# Substitution by substitution: a minibinder for a tRNA methyltransferase

The target is tRNA (cytidine(34)-2'-O)-methyltransferase from Alphaproteobacteria.

Target sequence: MVGSLIMRIALFQPGIPQNVGACIRLTACFGLGLDVIEPCSFPLNDKSLKRAALDYGSLSHLTRHDSWETFLKAPERVDGRLLLFTTKGATPFHRFSFEPGDTLLFGNESRGAPEEVHAAAHGRIVIPIRPEARSMNLATTAAMALGEALRQTGGFPEAG

Starting binder: VRFPTIDEIFENAPLWEDASPEEARAALRAFIEENDDDDDDYDYTDEELDQQVENIRKLLKYQ

Co-folded model of the target and the binder:
Amino acid sequence: MVGSLIMRIALFQPGIPQNVGACIRLTACFGLGLDVIEPCSFPLNDKSLKRAALDYGSLSHLTRHDSWETFLKAPERVDGRLLLFTTKGATPFHRFSFEPGDTLLFGNESRGAPEEVHAAAHGRIVIPIRPEARSMNLATTAAMALGEALRQTGGFPEAG
Amino acid sequence: VRFPTIDEIFENAPLWEDASPEEARAALRAFIEENDDDDDDYDYTDEELDQQVENIRKLLKYQ
Repeated sequence: MVGSLIMRIALFQPGIPQNVGACIRLTACFGLGLDVIEPCSFPLNDKSLKRAALDYGSLSHLTRHDSWETFLKAPERVDGRLLLFTTKGATPFHRFSFEPGDTLLFGNESRGAPEEVHAAAHGRIVIPIRPEARSMNLATTAAMALGEALRQTGGFPEAG
Repeated sequence: VRFPTIDEIFENAPLWEDASPEEARAALRAFIEENDDDDDDYDYTDEELDQQVENIRKLLKYQ
């Protein structure tokens, strides 16, 4: 991989601190970046995130963006694709071809993402679930998405 | 400490949109004090709550 282009998880205005904490741990386990796009309905500070991430030490891989526009211009992701996980007009994740520099973007747990976010996405992806089922937890969805993307791109770390 | 959820914010949008900054901060402080769990000892400053009121107002504008 040339340069520093790596896969990233991005959370759009997440509303549940525990989901952010789970994603902090998830991305840390694979050496990936995590973006959180503010504003959030709770204060996005080290104390709230430390409580949510329980015993996790470092937040150095987390970038907090104070707006959608700041996130769009961020140097660490601007050269990669932006892929929105959504049920709206989406390709099943197991049929989508991921690339190492992709940003996997997830909307708010209850409100999803506004139209301007949908319009900016280079692709829309869904994890198929049974039609009668309610949506999966945000962190669970992110973990499943990441698992498939890393499988395709050869991005899993060397076994320890 | 529990802050209002995004759904609670939208259900009470006039509170956040119509109040003065000082009134909105007071309302937010009252909310977190009324909903205080005993495990969170962090005492939020007025500046921190003012910032969170601004975040709440921005959230309302995204919709």

Every structure here is predicted, and every verdict on binding is computed from those structures rather than measured.

## Helix 4 and the loop before it

Problem: What does K58R, in the binder's helix 4, do to the starting design?

Solution: The modelled interface improves. Lysine rests against target P39; arginine keeps that contact and adds a hydrogen bond to the backbone of target D66, probably helped by its longer reach and branched, donor-rich tip. This design becomes the running best, on which new substitutions are made.

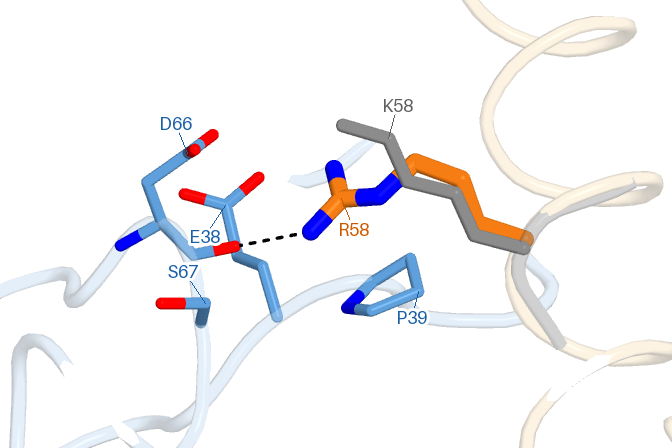
K58R beside target P39 and D66, with the old side chain gray, the new one orange and target residues blue. The close-ups each come from a single predicted structure, whose polar contacts are dashed; a bond that most other predictions lack is treated as absent in the text.

Problem: How does the binder respond to Y42A in the loop before helix 4?

Solution: The predicted effect is neutral. Tyrosine lies against target K47, while alanine makes no lasting contact, so the ring apparently contributes little here. The running best keeps Y42.

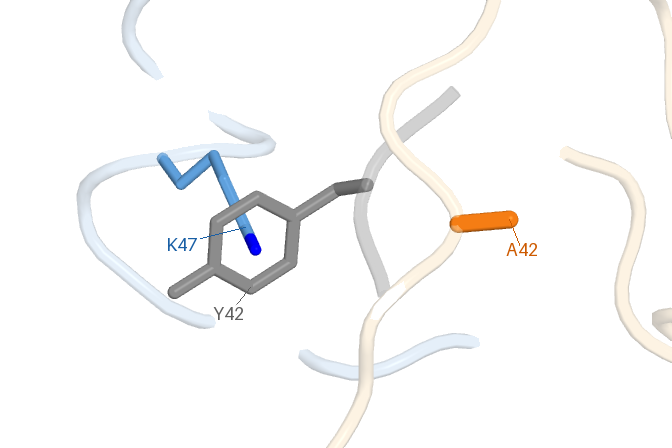
Y42A with target K47.

Problem: What follows from Y62L, near the end of helix 4?

Solution: The modelled interface holds about level, and Y62 stays. Tyrosine touches target F12, Q13 and P39, but leucine reaches only P39. Binder I6 also loses target N108 and binder L59 loses target Q13, while binder E48 gains a salt bridge to target K47 that may offset the losses.

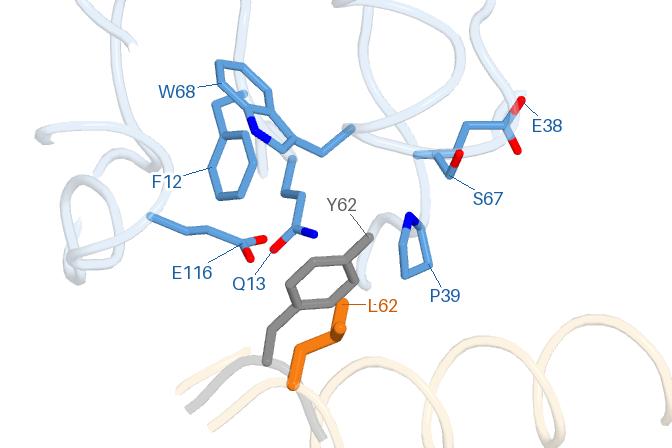
Y62L with target F12, Q13 and P39.

Problem: Suppose helix 4 takes N55I, exchanging a polar amide for a branched hydrocarbon. What happens?

Solution: The substitution is predicted to destabilize the complex greatly and is dropped. Both side chains touch target P39, and the only loss is between binder L59 and target Q13. These contacts do not explain so large an effect.

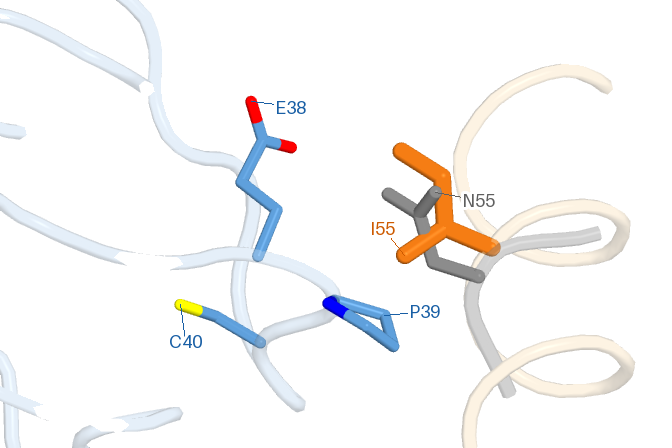
N55I with target E38, P39 and C40.

## The N-terminal segment and the contacts around target P39 to P43

Problem: How does the binder fare with I6Y in helix 1 and Y44Q in the loop before helix 4?

Solution: The modelled interface deteriorates sharply, so neither is kept. Y6 meets target N108 and R111, as isoleucine does. Q44, however, gives up tyrosine's contact with target P43, and binder F3 loses target F42. Weaker aromatic packing is a plausible cause, though this round cannot separate the substitutions.

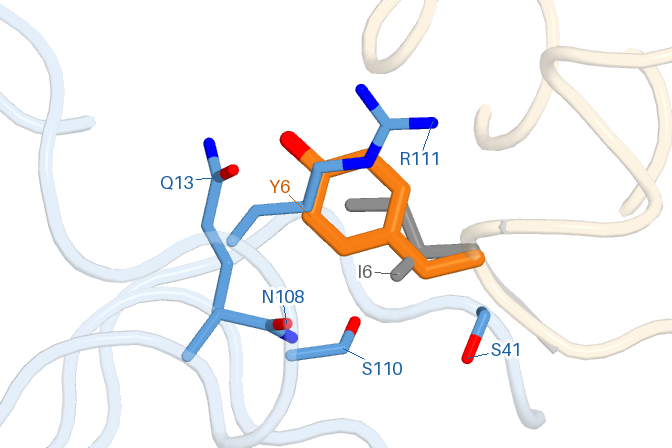
I6Y with target N108 and R111.

Problem: What comes of pairing F3M, in the N-terminal loop, with L59I in helix 4?

Solution: The predicted effect is strongly negative, and the pair is discarded. In the running best, F3 sits against target F42 and P43, and L59 against target Q13, P39, C40 and S41. The variant cannot be placed reliably on the target. Both positions stay hydrophobic, so shape may matter at either or both.

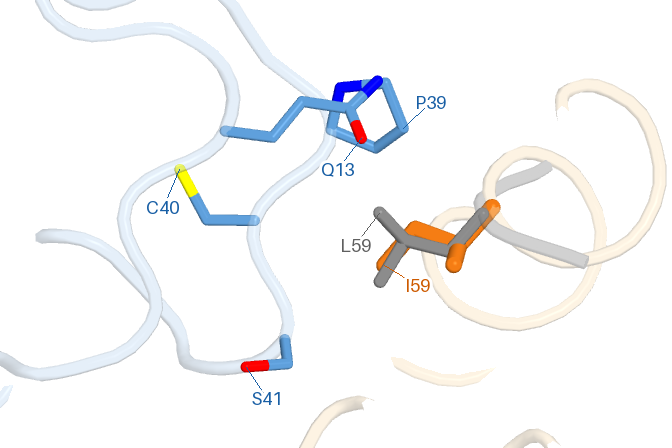
L59I with target Q13, P39, C40 and S41.

Problem: What does F3I do by itself?

Solution: It is predicted to diminish binding severely, leaving no trustworthy bound arrangement. Phenylalanine's flat ring probably fits the rings of target F42 and P43 in a way that a shorter, branched side chain cannot. F3 stays.

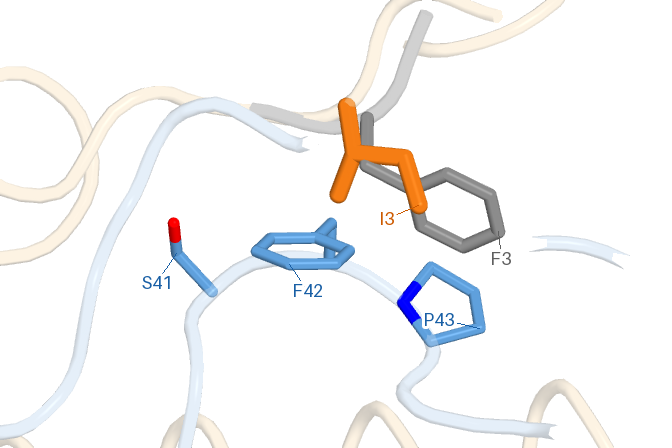
F3I with target F42 and P43.

Problem: What is the effect of F10V in helix 1 together with R58N?

Solution: The modelled interface deteriorates badly, and the running best stands. F10 normally lies against target R111, while R58 touches target P39 and bonds to the D66 backbone. Both replacements are shorter and may fall short of these partners, but the variant's position is too uncertain to tell.

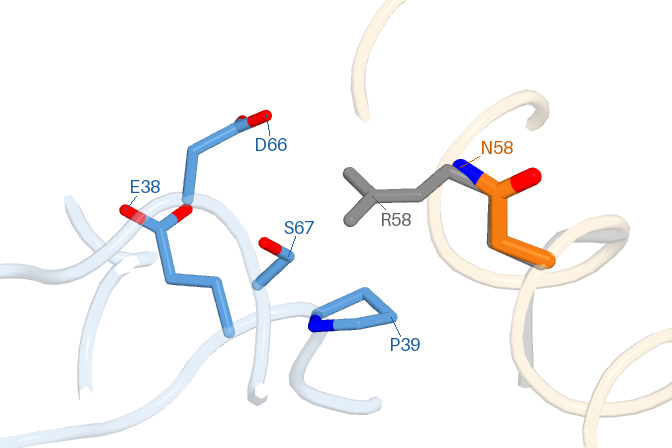
R58N with target P39 and D66, the variant overlaid on the earlier design's pose.

Problem: And if the same positions take F10L and R58M?

Solution: This pair is predicted to destabilize the complex heavily and is set aside. The binder adopts a different pose: L10 has no regular partner, and M58 meets target T91 and R95 instead of P39 and D66. Methionine cannot donate arginine's hydrogen bond, and leucine lacks a ring to lay against target R111; either could contribute.

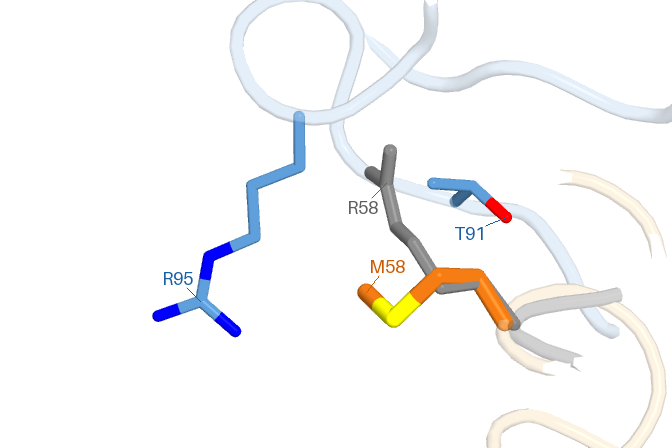
R58M with target T91 and R95, the old binder overlaid on the new pose.

Problem: How does helix 4 accommodate Q52W?

Solution: The predicted effect is negative and large, so Q52 remains. Glutamine hydrogen-bonds to the backbone of target C40 and S41 while nestling against target F42 and P43. Tryptophan yields no dependable placement, probably because its bulky ring cannot reproduce the amide's bonds in that space.

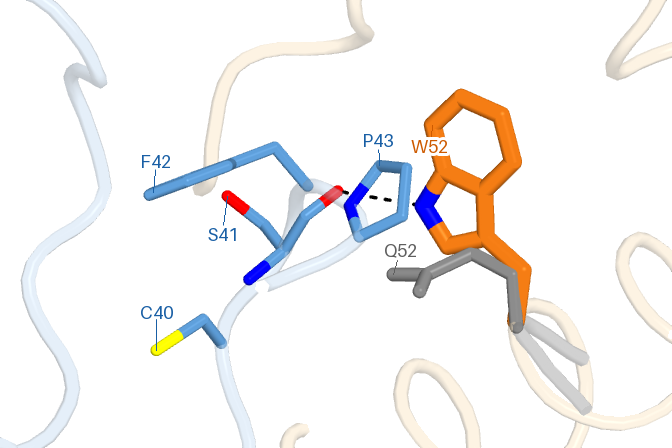
Q52W with target C40, S41, F42 and P43.

## The end of helix 4 and the acidic loop

Problem: What happens when D7G in helix 1 accompanies Y62I?

Solution: The pair is predicted to diminish binding and is not retained. Glycine forfeits aspartate's hydrogen bond to target S110 and salt bridge to target R111. I62 keeps only target P39, and binder I6 loses target N108. Leucine at 62 has similar losses without a net cost, which casts suspicion on D7G without isolating it.

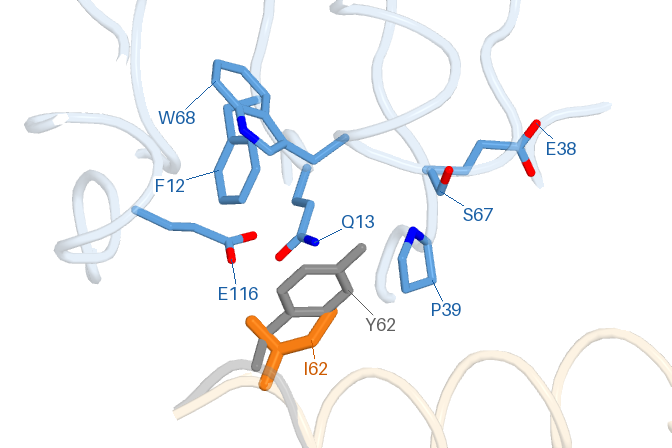
Y62I with target F12, Q13 and P39.

Problem: What about D36P, in the binder's aspartate-rich loop, combined with Y62Q?

Solution: The modelled interface improves, and both substitutions enter the running best. Q62 trades tyrosine's packing against target F12, Q13 and P39 for a hydrogen bond to Q13, which leucine and isoleucine cannot supply. Position 36 has no persistent target contact before or after, though proline may stiffen the loop. The credit belongs to the pair.

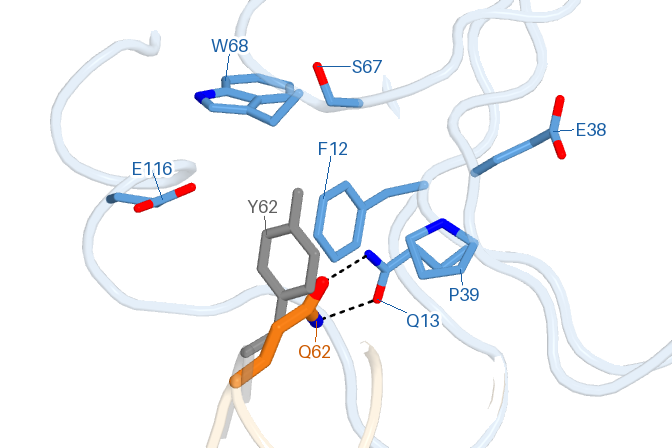
Y62Q with target F12, Q13 and P39.

Problem: What does D38E do in the same loop?

Solution: Predicted binding is essentially unchanged. Neither acid engages the target consistently, and the charge is the same, so a little extra length seems immaterial. The binder keeps D38.

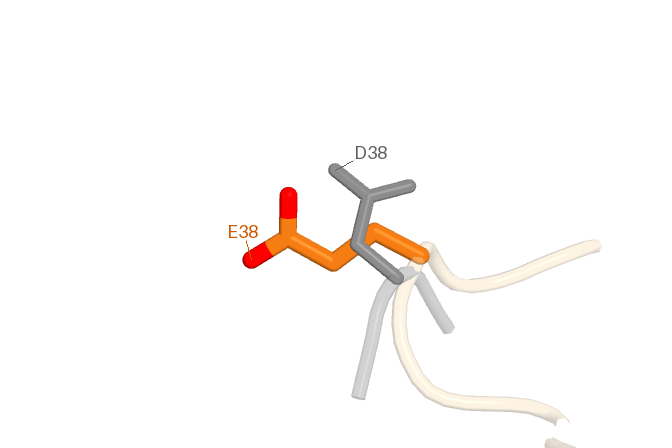
D38E, with no target residue near enough to draw.

Problem: Further along, what does the binder's D40F bring?

Solution: It is predicted to boost binding and joins the running best. Aspartate, salt-bridged to target R51 in the starting design, only grazes it by this stage. Phenylalanine settles against target P17, Q18, S48, R51 and A52, probably covering their nonpolar portions as a small acid cannot.

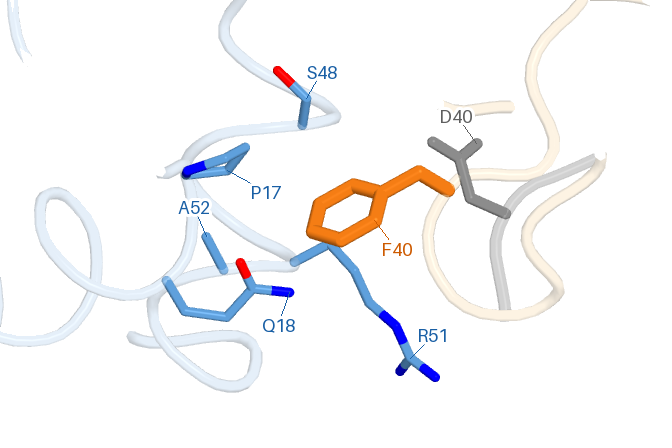
D40F with target P17, Q18, S48, R51 and A52.

## The N-terminal segment and binder position 40

Problem: How do F3R and F10W perform together?

Solution: The modelled interface deteriorates drastically, with no credible docking of the binder, and both are rejected. Arginine puts a charge where F3 meets target F42 and P43, and tryptophan enlarges the ring beside target R111. Since F3I alone is so costly, losing F3 could suffice, which leaves tryptophan's effect unknown.

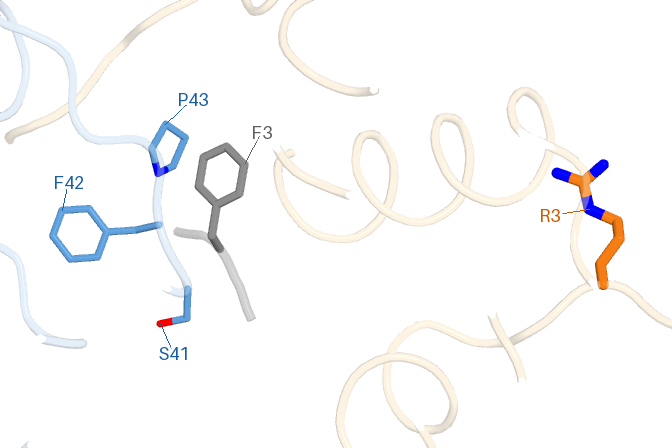
F3R with target F42 and P43, the variant overlaid on the earlier design's pose.

Problem: What results from F40K in the binder's acidic loop?

Solution: The predicted effect is negative, so F40 is retained. Lysine holds none of the ring's contacts with target P17, Q18, S48, R51 and A52, and binder D39 loses a backbone hydrogen bond to R51. With aspartate also inferior here, the patch seems to prefer a nonpolar ring to either charge.

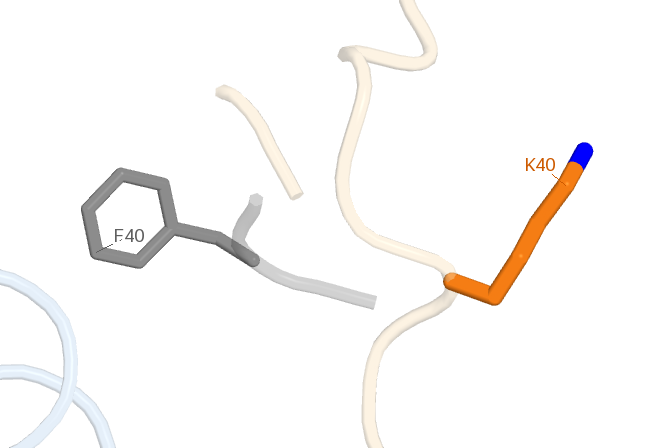
F40K, the old binder overlaid on the new pose, with no target residue near enough to draw.

Problem: What does I6Y do without an accompanying substitution?

Solution: It is predicted to destabilize the complex and is not adopted. Isoleucine now touches only target R111; tyrosine keeps that, reaches target N108 and hydrogen-bonds to target Q13. The contacts offer no explanation, and show that touching more of the target need not make a better design.

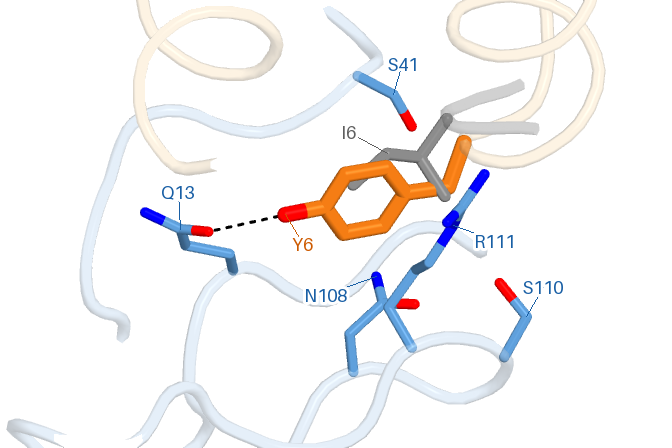
I6Y with target Q13, N108 and R111.

Problem: What if F3Q is joined by D7I?

Solution: The pair is predicted to diminish binding greatly, and the running best is unaltered. The binder's placement becomes unreliable. Glutamine removes the ring facing target F42 and P43, while isoleucine cannot form aspartate's polar links to target S110 and R111. Either loss may contribute.

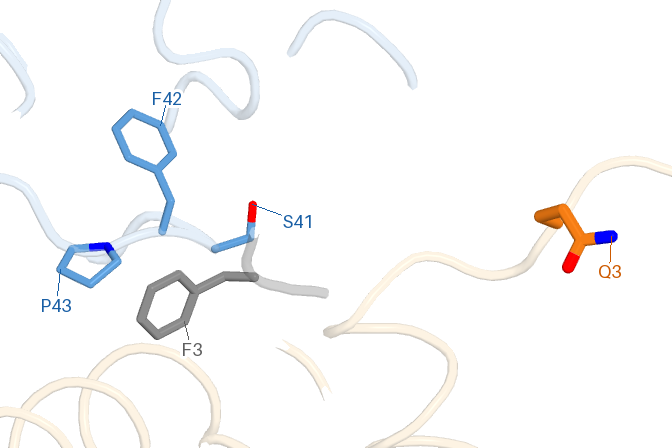
F3Q with target F42 and P43, the variant overlaid on the earlier design's pose.

Problem: How does the combination of F3V and R58H turn out?

Solution: The modelled interface deteriorates steeply, with no convincing bound position, and neither is carried forward. Valine likely covers too little of target F42 and P43, and histidine may not span arginine's distance to the target D66 backbone. Their separate costs are unresolved.

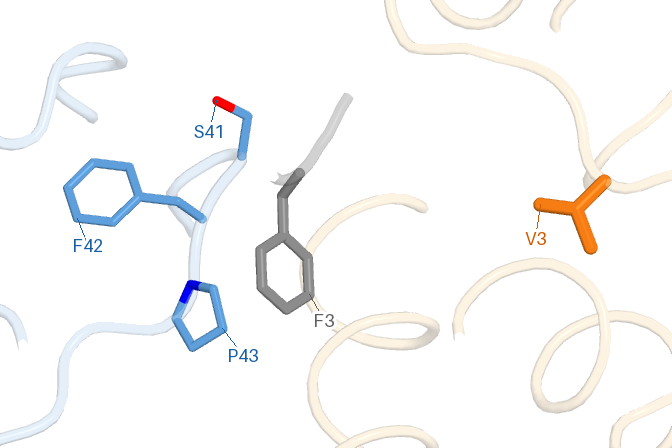
F3V with target F42 and P43, the variant overlaid on the earlier design's pose.

## The interface as a whole

The overall best design carries D36P, D40F, K58R and Y62Q. Its interface is confidently modelled, and its predicted binding is far better than that of the starting design.

Final binder: VRFPTIDEIFENAPLWEDASPEEARAALRAFIEENPDDDFDYDYTDEELDQQVENIRRLLKQQ

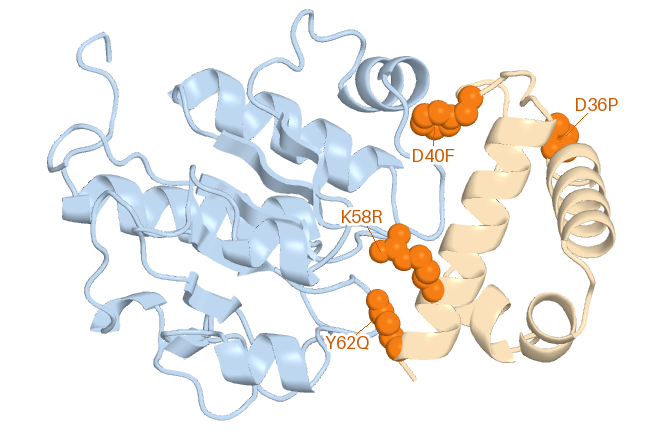
The final complex, with the target pale blue, the binder pale orange and side chains that differ from the start as orange spheres.

The predictions favor a binder built around the target's P39 to P43 loop. They call for phenylalanine at binder position 3, against target F42 and P43, and glutamine at 52, bonding to the target's C40 and S41 backbone. Asparagine is preferred to isoleucine at 55, and arginine to lysine at 58, where it reaches the target D66 backbone. A second phenylalanine, at binder position 40, suits the patch around target P17 and R51.

Support is less direct for binder D7 and F10 beside target R111, for binder Y44 and L59 along the central target loop, and for the polar Q62 with its companion P36, since these change only in pairs. Binder positions 38 and 42 tolerate the substitutions tried.

The predictions argue against removing the ring at binder position 3, putting tryptophan at 52 or tyrosine at 6, and placing a charge at 40. They favor rings on the target's nonpolar patches and polar side chains that reach its exposed backbone.